# Nanobody substitutions against TsaE

The target is the tRNA threonylcarbamoyladenosine biosynthesis protein TsaE from Chloroflexota.

Target sequence: MNHYSVTLQGLDKTAALGAVIAEHLRPGDRVLLHGEMGAGKTTLARSIGAALQAAPPLSSPTFILLSEHSGRLPIWHLDAYRLGPGADPNASGLLDERQLLGVTLIEWPEYFGITADGLLGASDLHLTITGSDEGVRSVDLRTGDAERLAAIAAQWQAQHVGATER

Starting nanobody, numbered sequentially along its chain: QVQLQESGGGLVQAGGSLRLSCAASGSISGVLAMTWYRQAPGKQREWVATMYINGGTKYASSVEGRFTLSRDNAKNTVYLQMNSLKPEDTAVYYCNLYLAAEDYWGQGTQVTVSS

The predicted pose of the binder on its target:
């Protein structure tokens, strides 16, 4: 399994998805948040951060390109939109080898040339979020780690699809 | 819509204690965390403490061991118990929560610690 889609109705479901994802994150992972402006990337990033008990909590940074947080793992949160297309986070000194110790949440990874339909690394989790005016979100999950994605999908289905009547 | 109301600030001597309250009106279903920040005159707002939806708490290193969060679910209120207060704790304290892609803030409550 390298692709799994979830439909979220309401903010409590976004928090629940963030918690499921967070339980499967490991040192060196990148969470790559794709979607249009206003699709819910920051809300999902903050949901993952809250489940990891990010301290300080993730925020919508107005003037900070990269924020660092402690939690279950070290957490870095980066909005690549603020860097402009074609940015190189390593050349700018924003990221280094410390990210191997924790999780990096990247909004607008396309500005680094990382597209939702590109090559799938095992440590990269691509989240593509599409939303509607009625508050419904669709999240497509992709990664090169098929076992991890299957585990995420199984946990989500067990918790949010009435499996208890089987 | 959510409205936040802080209370419990005041003047206290160094070594004293205060208990701040943040009461939320309206529905807070889906809130990820409730957070205290503070801002001293001429300084940037700084994080103090966070209570997460799952009950976990985290504190800034400058207050850890002295400040304690608690919650009264029936009153929809989070408390910040501040012990062993120092003059450096003097600030306006703000309560914050994030809901529906927006940050909500209270009006702030002044804490003044005299030496």
């Amino acid at each position: 399994m390298n692709h799994y889609s979830v439909t979220l109705q309401g903010l409590d479901k976004t928090a629940a998805l963030g918690a499921v994802i967070a339980e499967h994150l490991r040192p060196g992972d990148r969470v790559l948040l794709h979607g249009e402006m206003g699709a819910g990337k920051t809300t999902l990033a903050r949901s993952i951060g809250a489940a990891l008990q990010a301290a300080p909590p993730l925020s919508s940074p107005t003037f900070i390109l990269l924020s660092e947080h402690s939690g279950r793992l070290p957490i870095w949160h980066l909005d690549a939109y603020r860097l402009g297309p074609g940015a190189d986070p390593n050349a700018s000194g924003l990221l280094d080898e410390r990210q191997l110790l924790g999780v990096t949440l990247i909004e607008w990874p396309e500005y680094f040339g990382i597209t939702a339909d590109g090559l799938l690394g095992a440590s990269d989790l691509h989240l593509t979020i599409t939303g509607s005016d009625e508050g419904v979100r669709s999240v497509d999950l992709r990664t090169g780690d098929a076992e991890r994605l299957a585990a995420i999908a199984a946990q989500w289905q067990a918790q949010h699809v009435g499996a208890t009547e089987r | 819509q959510v409205q936040l109301q802080e209370s419990g600030g005041g003047l206290v001597q160094a070594g004293g204690s205060l208990r701040l309250s943040c009461a939320a009106s309206g529905s807070i279903s889906g809130v990820l965390a409730m957070t205290w920040y503070r801002q001293a005159p001429g300084k940037q707002r700084e994080w103090v403490a966070t209570m997460y939806i799952n009950g976990g708490t985290k504190y800034a290193s400058s207050v850890e061991g002295r400040f304690t969060l608690s919650r009264d679910n029936a009153k929809n209120t989070v408390y910040l118990q501040m012990n062993s207060l120092k003059p450096e704790d003097t600030a306006v304290y703000y309560c914050n929560l994030y809901l529906a892609a927006e940050d909500y803030w209270g009006q702030g409550t002044q804490v003044t610690v005299s030496s």

All structures and effects described here are computed predictions, not measurements.

## Round 1

Changing the binder's tyrosine 52 to tryptophan, alanine 100 to glutamate and alanine 101 to histidine is predicted to weaken binding greatly. Tyr52, in CDR2, originally rests against target Ala50 and Gln53 and hydrogen-bonds to the Ala54 backbone, while the CDR3 alanines only graze target Leu11 and Thr43. The variant has no reliable placement, and the three substitutions cannot be judged separately.

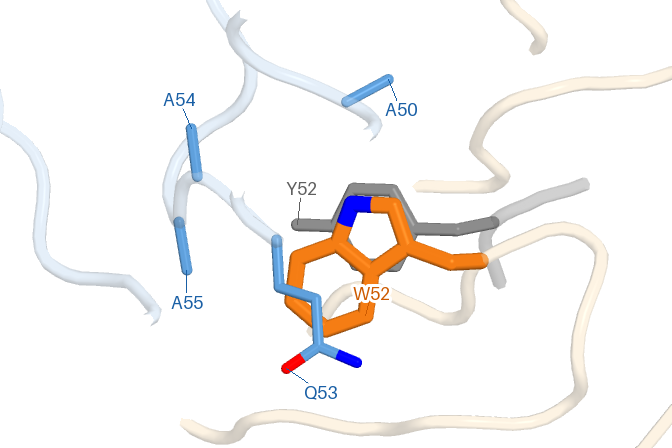
Tyrosine 52 to tryptophan near target Ala50, Gln53, Ala54 and Ala55, with the old side chain gray, the new one orange and target residues blue. Dashes in these pictures mark polar contacts in a single prediction; some don't hold up in repeat predictions, and the text doesn't count them.

## Round 2

If glycine 56 is changed to serine, the binder is expected to bind less well. This CDR2 position goes from brushing target Gln53 to hydrogen-bonding with it, while binder Tyr98 stops packing against target Thr43. The contacts do not clearly explain why the new bond fails to help.

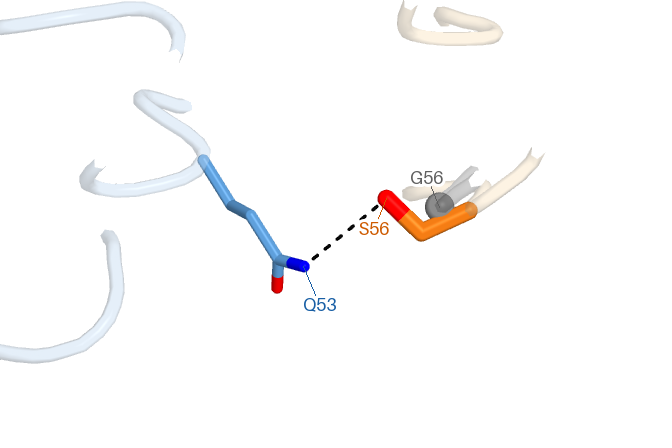
Glycine 56 to serine beside target Gln53.

## Round 3

Following the substitution of tyrosine 52 to leucine, predicted binding is much less tight. The model can no longer place the binder with confidence. Leucine may be a poor replacement for a flat ring lying against target Ala50 and Gln53.

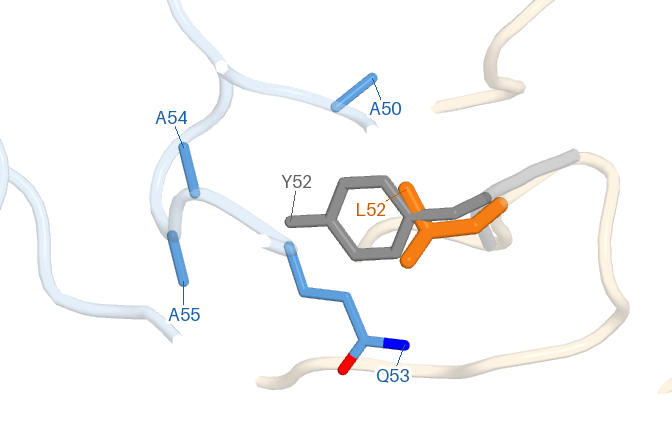
Tyrosine 52 to leucine, overlaid on the earlier design's pose, with target Ala50, Gln53, Ala54 and Ala55.

## Round 4

With lysine 58 changed to arginine, computed binding is stronger than for the starting design. In CDR2, lysine packs against target Ala55. Arginine keeps that contact, reaches Gly71 and hydrogen-bonds to the Gln53 backbone. Its broad guanidinium group suits exposed backbone carbonyls, which may help in this setting. This variant becomes the best design so far.

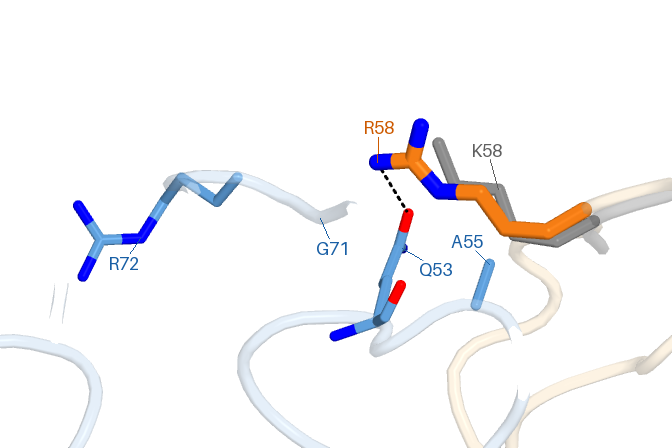
Lysine 58 to arginine with target Gln53, Ala55, Gly71 and Arg72.

## Round 5

Changing serine 29 to histidine, glycine 56 to alanine and leucine 99 to threonine together strengthens predicted binding greatly. In CDR1, His29 hydrogen-bonds to target Asp12, which serine only grazed, and the binder's Gly30 backbone joins it. Ala56 packs against target Gln53, making a faint contact firmer. In CDR3, position 99 trades packing on target Leu11 for a backbone hydrogen bond to Arg46.

Binder Tyr98 also leaves target Thr43, packs against Pro57 and bonds to the Leu58 backbone, suggesting that CDR3 settles differently. No single substitution can take the credit, and all three carry forward in the best design so far.

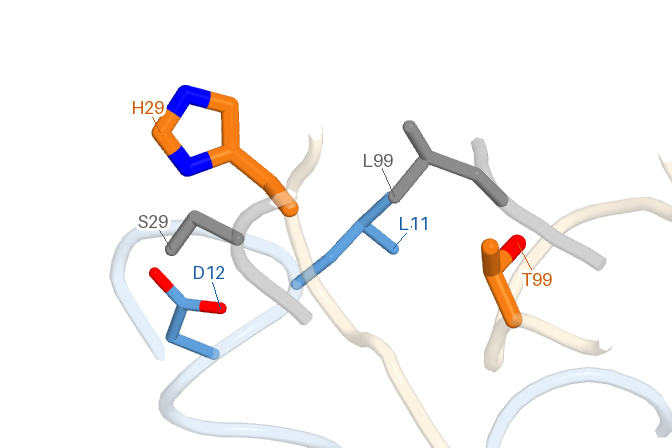
Serine 29 to histidine and leucine 99 to threonine with target Leu11 and Asp12.

## Round 6

If threonine 99 is changed to histidine, the binder is expected to bind far worse. The backbone bond to target Arg46 disappears, and histidine finds no lasting contact. Binder Tyr98 bonds to target Thr43 again, and Gly30 loses target Asp12. The ring probably disturbs the CDR3 arrangement, partly undoing the previous shift.

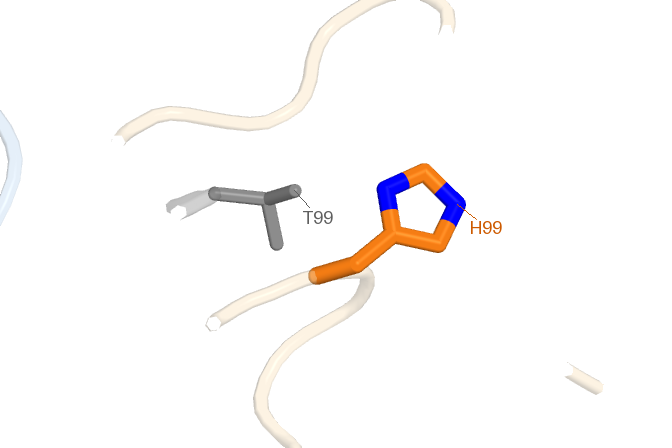
Threonine 99 to histidine, with no target residue close enough to draw.

## Round 7

Following the substitution of the binder's isoleucine 53 to valine, modelled binding is about as tight as for the best design so far. Neither side chain at this CDR2 position touches the target consistently, so removing a carbon likely matters little. Isoleucine stays.

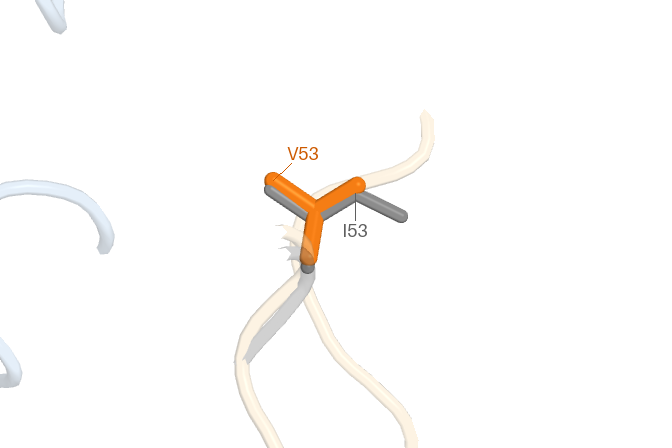
Isoleucine 53 to valine, with no target residue near enough to show.

## Round 8

With arginine 58 changed to tyrosine, predicted binding is weaker than for the best design so far. Tyrosine still packs against target Gln53 and Ala55 and bonds to Gln53, but loses arginine's bonds to the Gln53 and Gly71 backbones. Binder Leu32 also loses target Ala15 and Ser47. A rigid ring may fit here less easily than a flexible, positively charged chain.

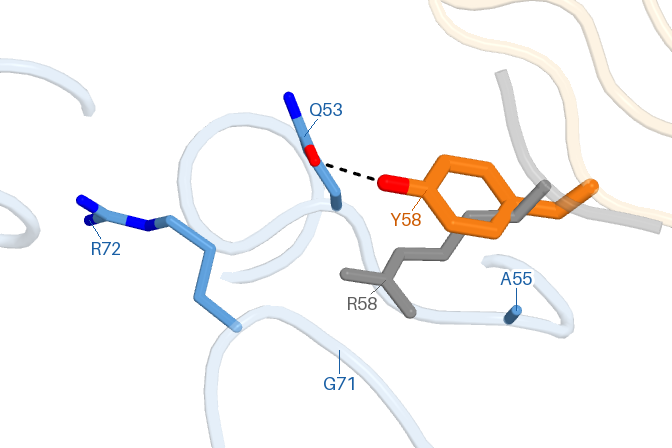
Arginine 58 to tyrosine with target Gln53, Ala55, Gly71 and Arg72.

## Round 9

Changing tyrosine 52 to phenylalanine leaves predicted binding essentially unchanged. The ring still lies against target Ala50 and Gln53, although the hydrogen bonds to the Gln53 and Ala54 backbones are gone. The hydroxyl therefore appears dispensable. Tyrosine is retained.

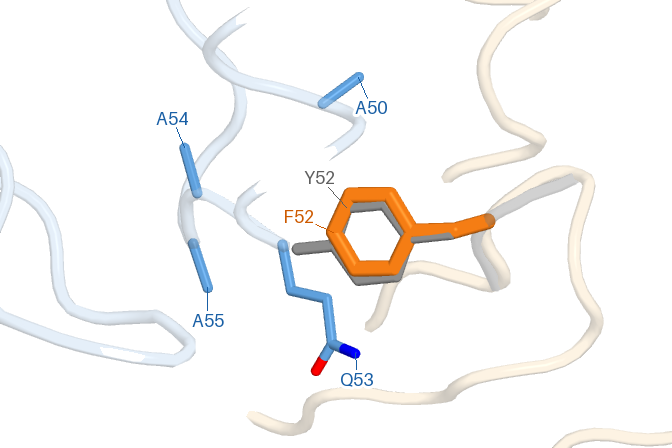
Tyrosine 52 to phenylalanine with target Ala50, Gln53, Ala54 and Ala55.

## Round 10

If tyrosine 98 is changed to tryptophan, the binder is expected to bind worse. Tryptophan keeps the packing against target Pro57 and Leu58 and reaches Ala50, but gives up Arg46 and the bond to the Leu58 backbone. Binder Glu102 also loses its backbone bond to Arg46. Tyrosine's size and terminal hydroxyl seem better matched to this site.

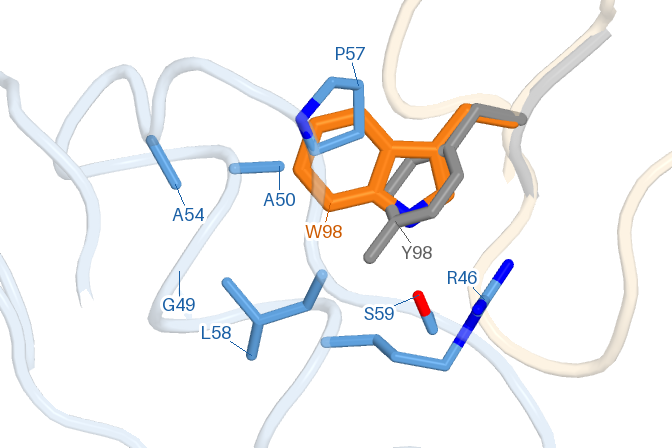
Tyrosine 98 to tryptophan with target Arg46, Gly49, Ala50, Ala54, Pro57, Leu58 and Ser59.

## Round 11

Following the substitution of tyrosine 52 to leucine, now in the best design so far, predicted binding is less tight. Leucine touches target Ala50 and Gln53 but makes no bonds to the target backbone, and binder Ala56 loses Gln53. Phenylalanine gives up the same bonds without a clear cost, so the missing aromatic ring is the likelier cause.

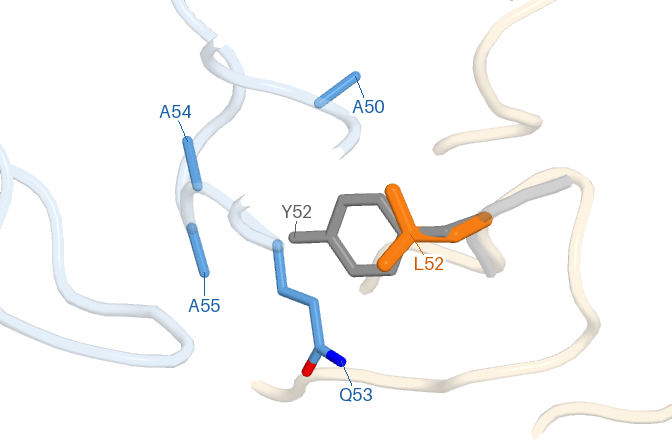
Tyrosine 52 to leucine with target Ala50, Gln53, Ala54 and Ala55.

## Round 12

With leucine 32 changed to tyrosine, arginine 58 to tyrosine and aspartate 103 to glutamate, computed binding is much weaker than for the best design so far. In CDR1, Tyr32 keeps leucine's contacts with target Ala15, Ser47 and Ala50 but loses Arg46. Tyr58 again lacks arginine's bonds to the target backbone. In CDR3, Glu103 preserves the salt bridge to target Arg46 and adds a bond to Ser59.

Binder His29 and Gly30 both release target Asp12, perhaps because the bulkier residue 32 displaces CDR1. Tyr58 is unfavorable alone, but the other substitutions' shares are unknown.

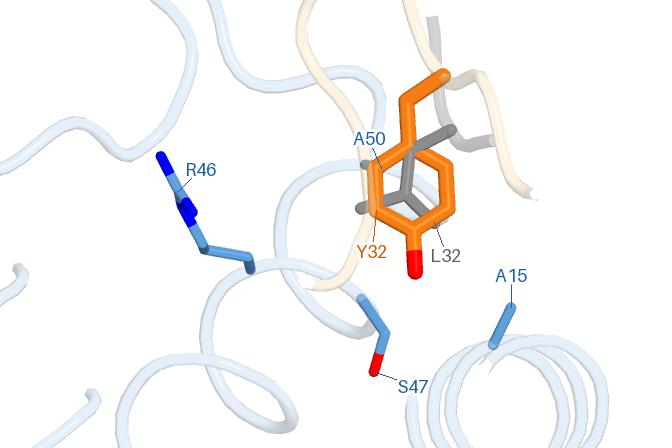
Leucine 32 to tyrosine with target Ala15, Arg46, Ser47 and Ala50.

## Round 13

Changing leucine 32 to isoleucine, tyrosine 52 to phenylalanine and tyrosine 98 to phenylalanine sharply weakens predicted binding. No dependable complex emerges. Phe52 is tolerated alone, so suspicion falls on the altered branching at 32 against the target's helices, the missing hydroxyl at 98 near target Leu58, or the combination.

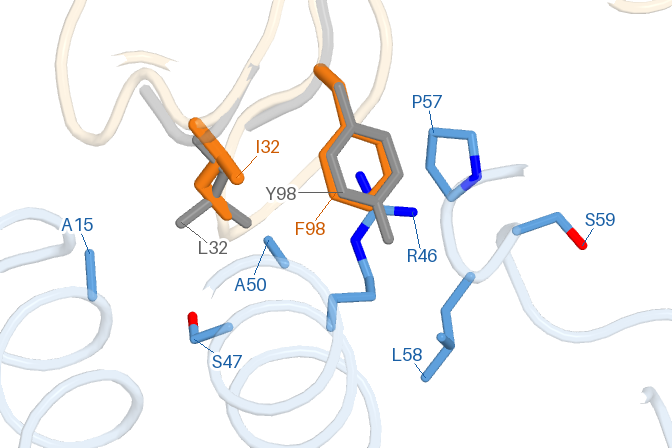
Tyrosine 98 to phenylalanine and leucine 32 to isoleucine with target Ala15, Arg46, Ser47, Ala50, Pro57, Leu58 and Ser59.

## Round 14

If glycine 30 is changed to leucine, the binder is expected to bind less well. Leucine packs against target Leu11 and Asp12, but glycine's backbone bond to Asp12 is lost. So are binder His29's bond to Asp12 and Leu32's packing against target Ala15 and Ser47. The added bulk probably keeps CDR1 from lying close to the helices.

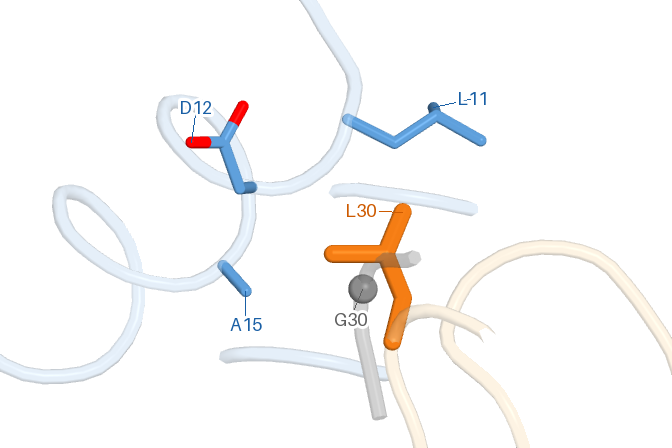
Glycine 30 to leucine with target Leu11, Asp12 and Ala15.

## Round 15

Following the substitution of arginine 58 back to lysine, modelled binding is about as tight as for the best design so far. Lysine keeps only the packing against target Ala55, dropping the contacts with Gln53 and Gly71. Arginine's advantage in round 4 thus seems to depend on the surrounding sequence, and its hydrogen bonds appear optional here. Arginine stays.

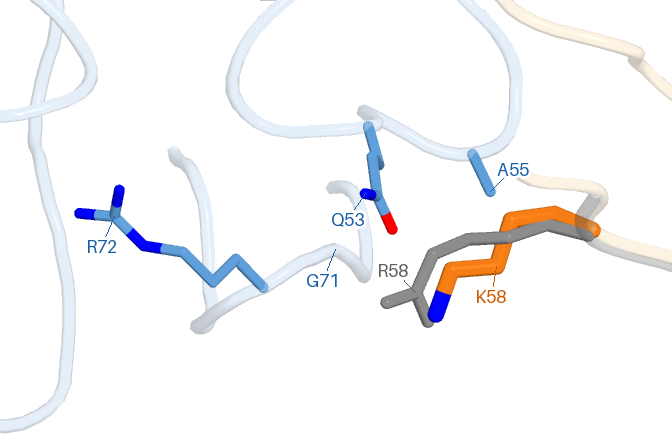
Arginine 58 to lysine with target Gln53, Ala55, Gly71 and Arg72.

## Round 16

With alanine 56 changed to tryptophan, tyrosine 98 to valine and alanine 100 to glutamine, predicted binding is far weaker than for the best design so far. Trp56 adds a hydrogen bond to the packing against target Gln53. Gln100 exchanges a backbone bond to target Arg46 for contacts with Leu11, Thr43 and Ser47. Val98 retains target Pro57 but loses Arg46 and Leu58, and CDR1 releases Asp12. The new contacts apparently cannot offset these losses, though no substitution is isolated.

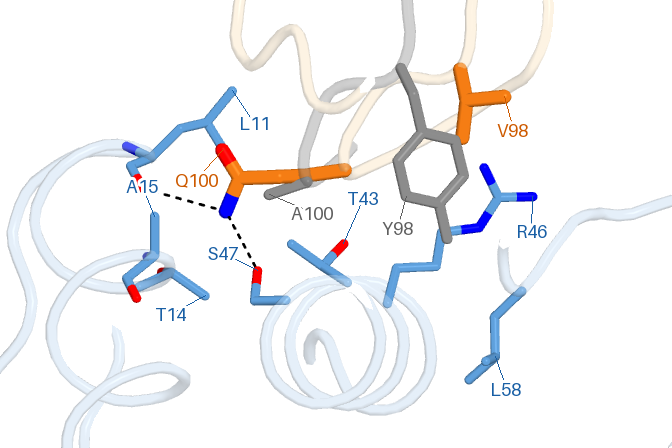
Alanine 100 to glutamine and tyrosine 98 to valine with target Leu11, Thr14, Ala15, Thr43, Arg46, Ser47 and Leu58.

## Round 17

Changing leucine 32 to asparagine, tyrosine 98 to proline and glutamate 102 to aspartate greatly weakens predicted binding. The binder's position becomes uncertain. Asparagine puts a polar group where leucine covered target Ala15 and Ala50, proline removes the ring beside target Pro57, and aspartate shortens a CDR3 residue whose backbone bonded to target Arg46. Any of these could contribute.

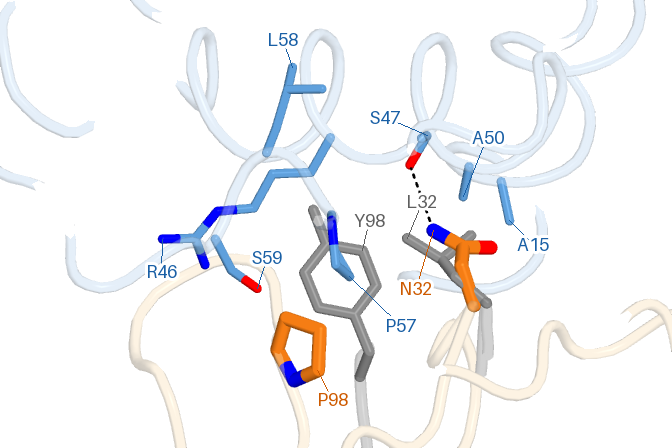
Leucine 32 to asparagine and tyrosine 98 to proline with target Ala15, Arg46, Ser47, Ala50, Pro57, Leu58 and Ser59.

## What the predictions favor

The best design overall comes from round 5 and carries His29, Ala56, Arg58 and Thr99. It has a confidently modelled interface and much stronger predicted binding than the start.

Final sequence: QVQLQESGGGLVQAGGSLRLSCAASGSIHGVLAMTWYRQAPGKQREWVATMYINGATRYASSVEGRFTLSRDNAKNTVYLQMNSLKPEDTAVYYCNLYTAAEDYWGQGTQVTVSS

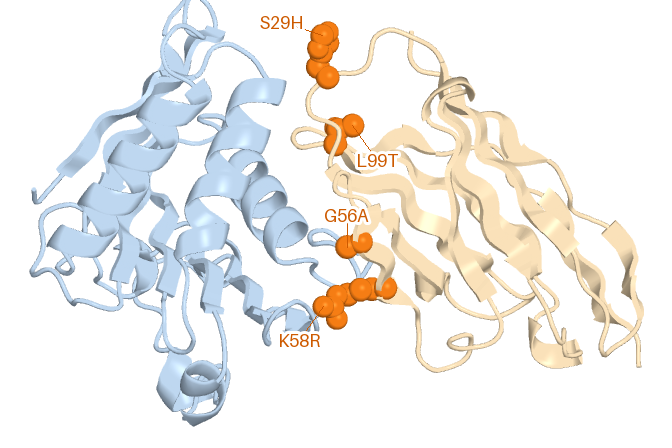
The final complex, with the target pale blue, the binder pale orange and side chains that differ from the start as orange spheres.

Against the target's helices, the predictions favor a close-fitting CDR1, with His29 and a compact Gly30 bonding to target Asp12 and a hydrophobic Leu32 covering Ala15, Arg46, Ser47 and Ala50. Leu32 is replaced only alongside other substitutions, so its importance is less certain.

Along the target loop from Gln53 to Pro56, they favor a tyrosine or phenylalanine ring at binder position 52 and arginine or lysine at 58. Binder Ala56 and the untested framework residue Trp47 supply further packing.

In CDR3, they favor Tyr98 against target Arg46, Pro57 and Leu58. Arg46 is also held by the backbones of binder Thr99, Ala100 and Glu102 and by the acidic Asp103.

The substitutions to avoid, by these predictions, are leucine at 30 or 52, serine at 56, tyrosine at 58, tryptophan at 98 and histidine at 99. Several add a contact while displacing others, so each is best judged by its effect on the whole interface.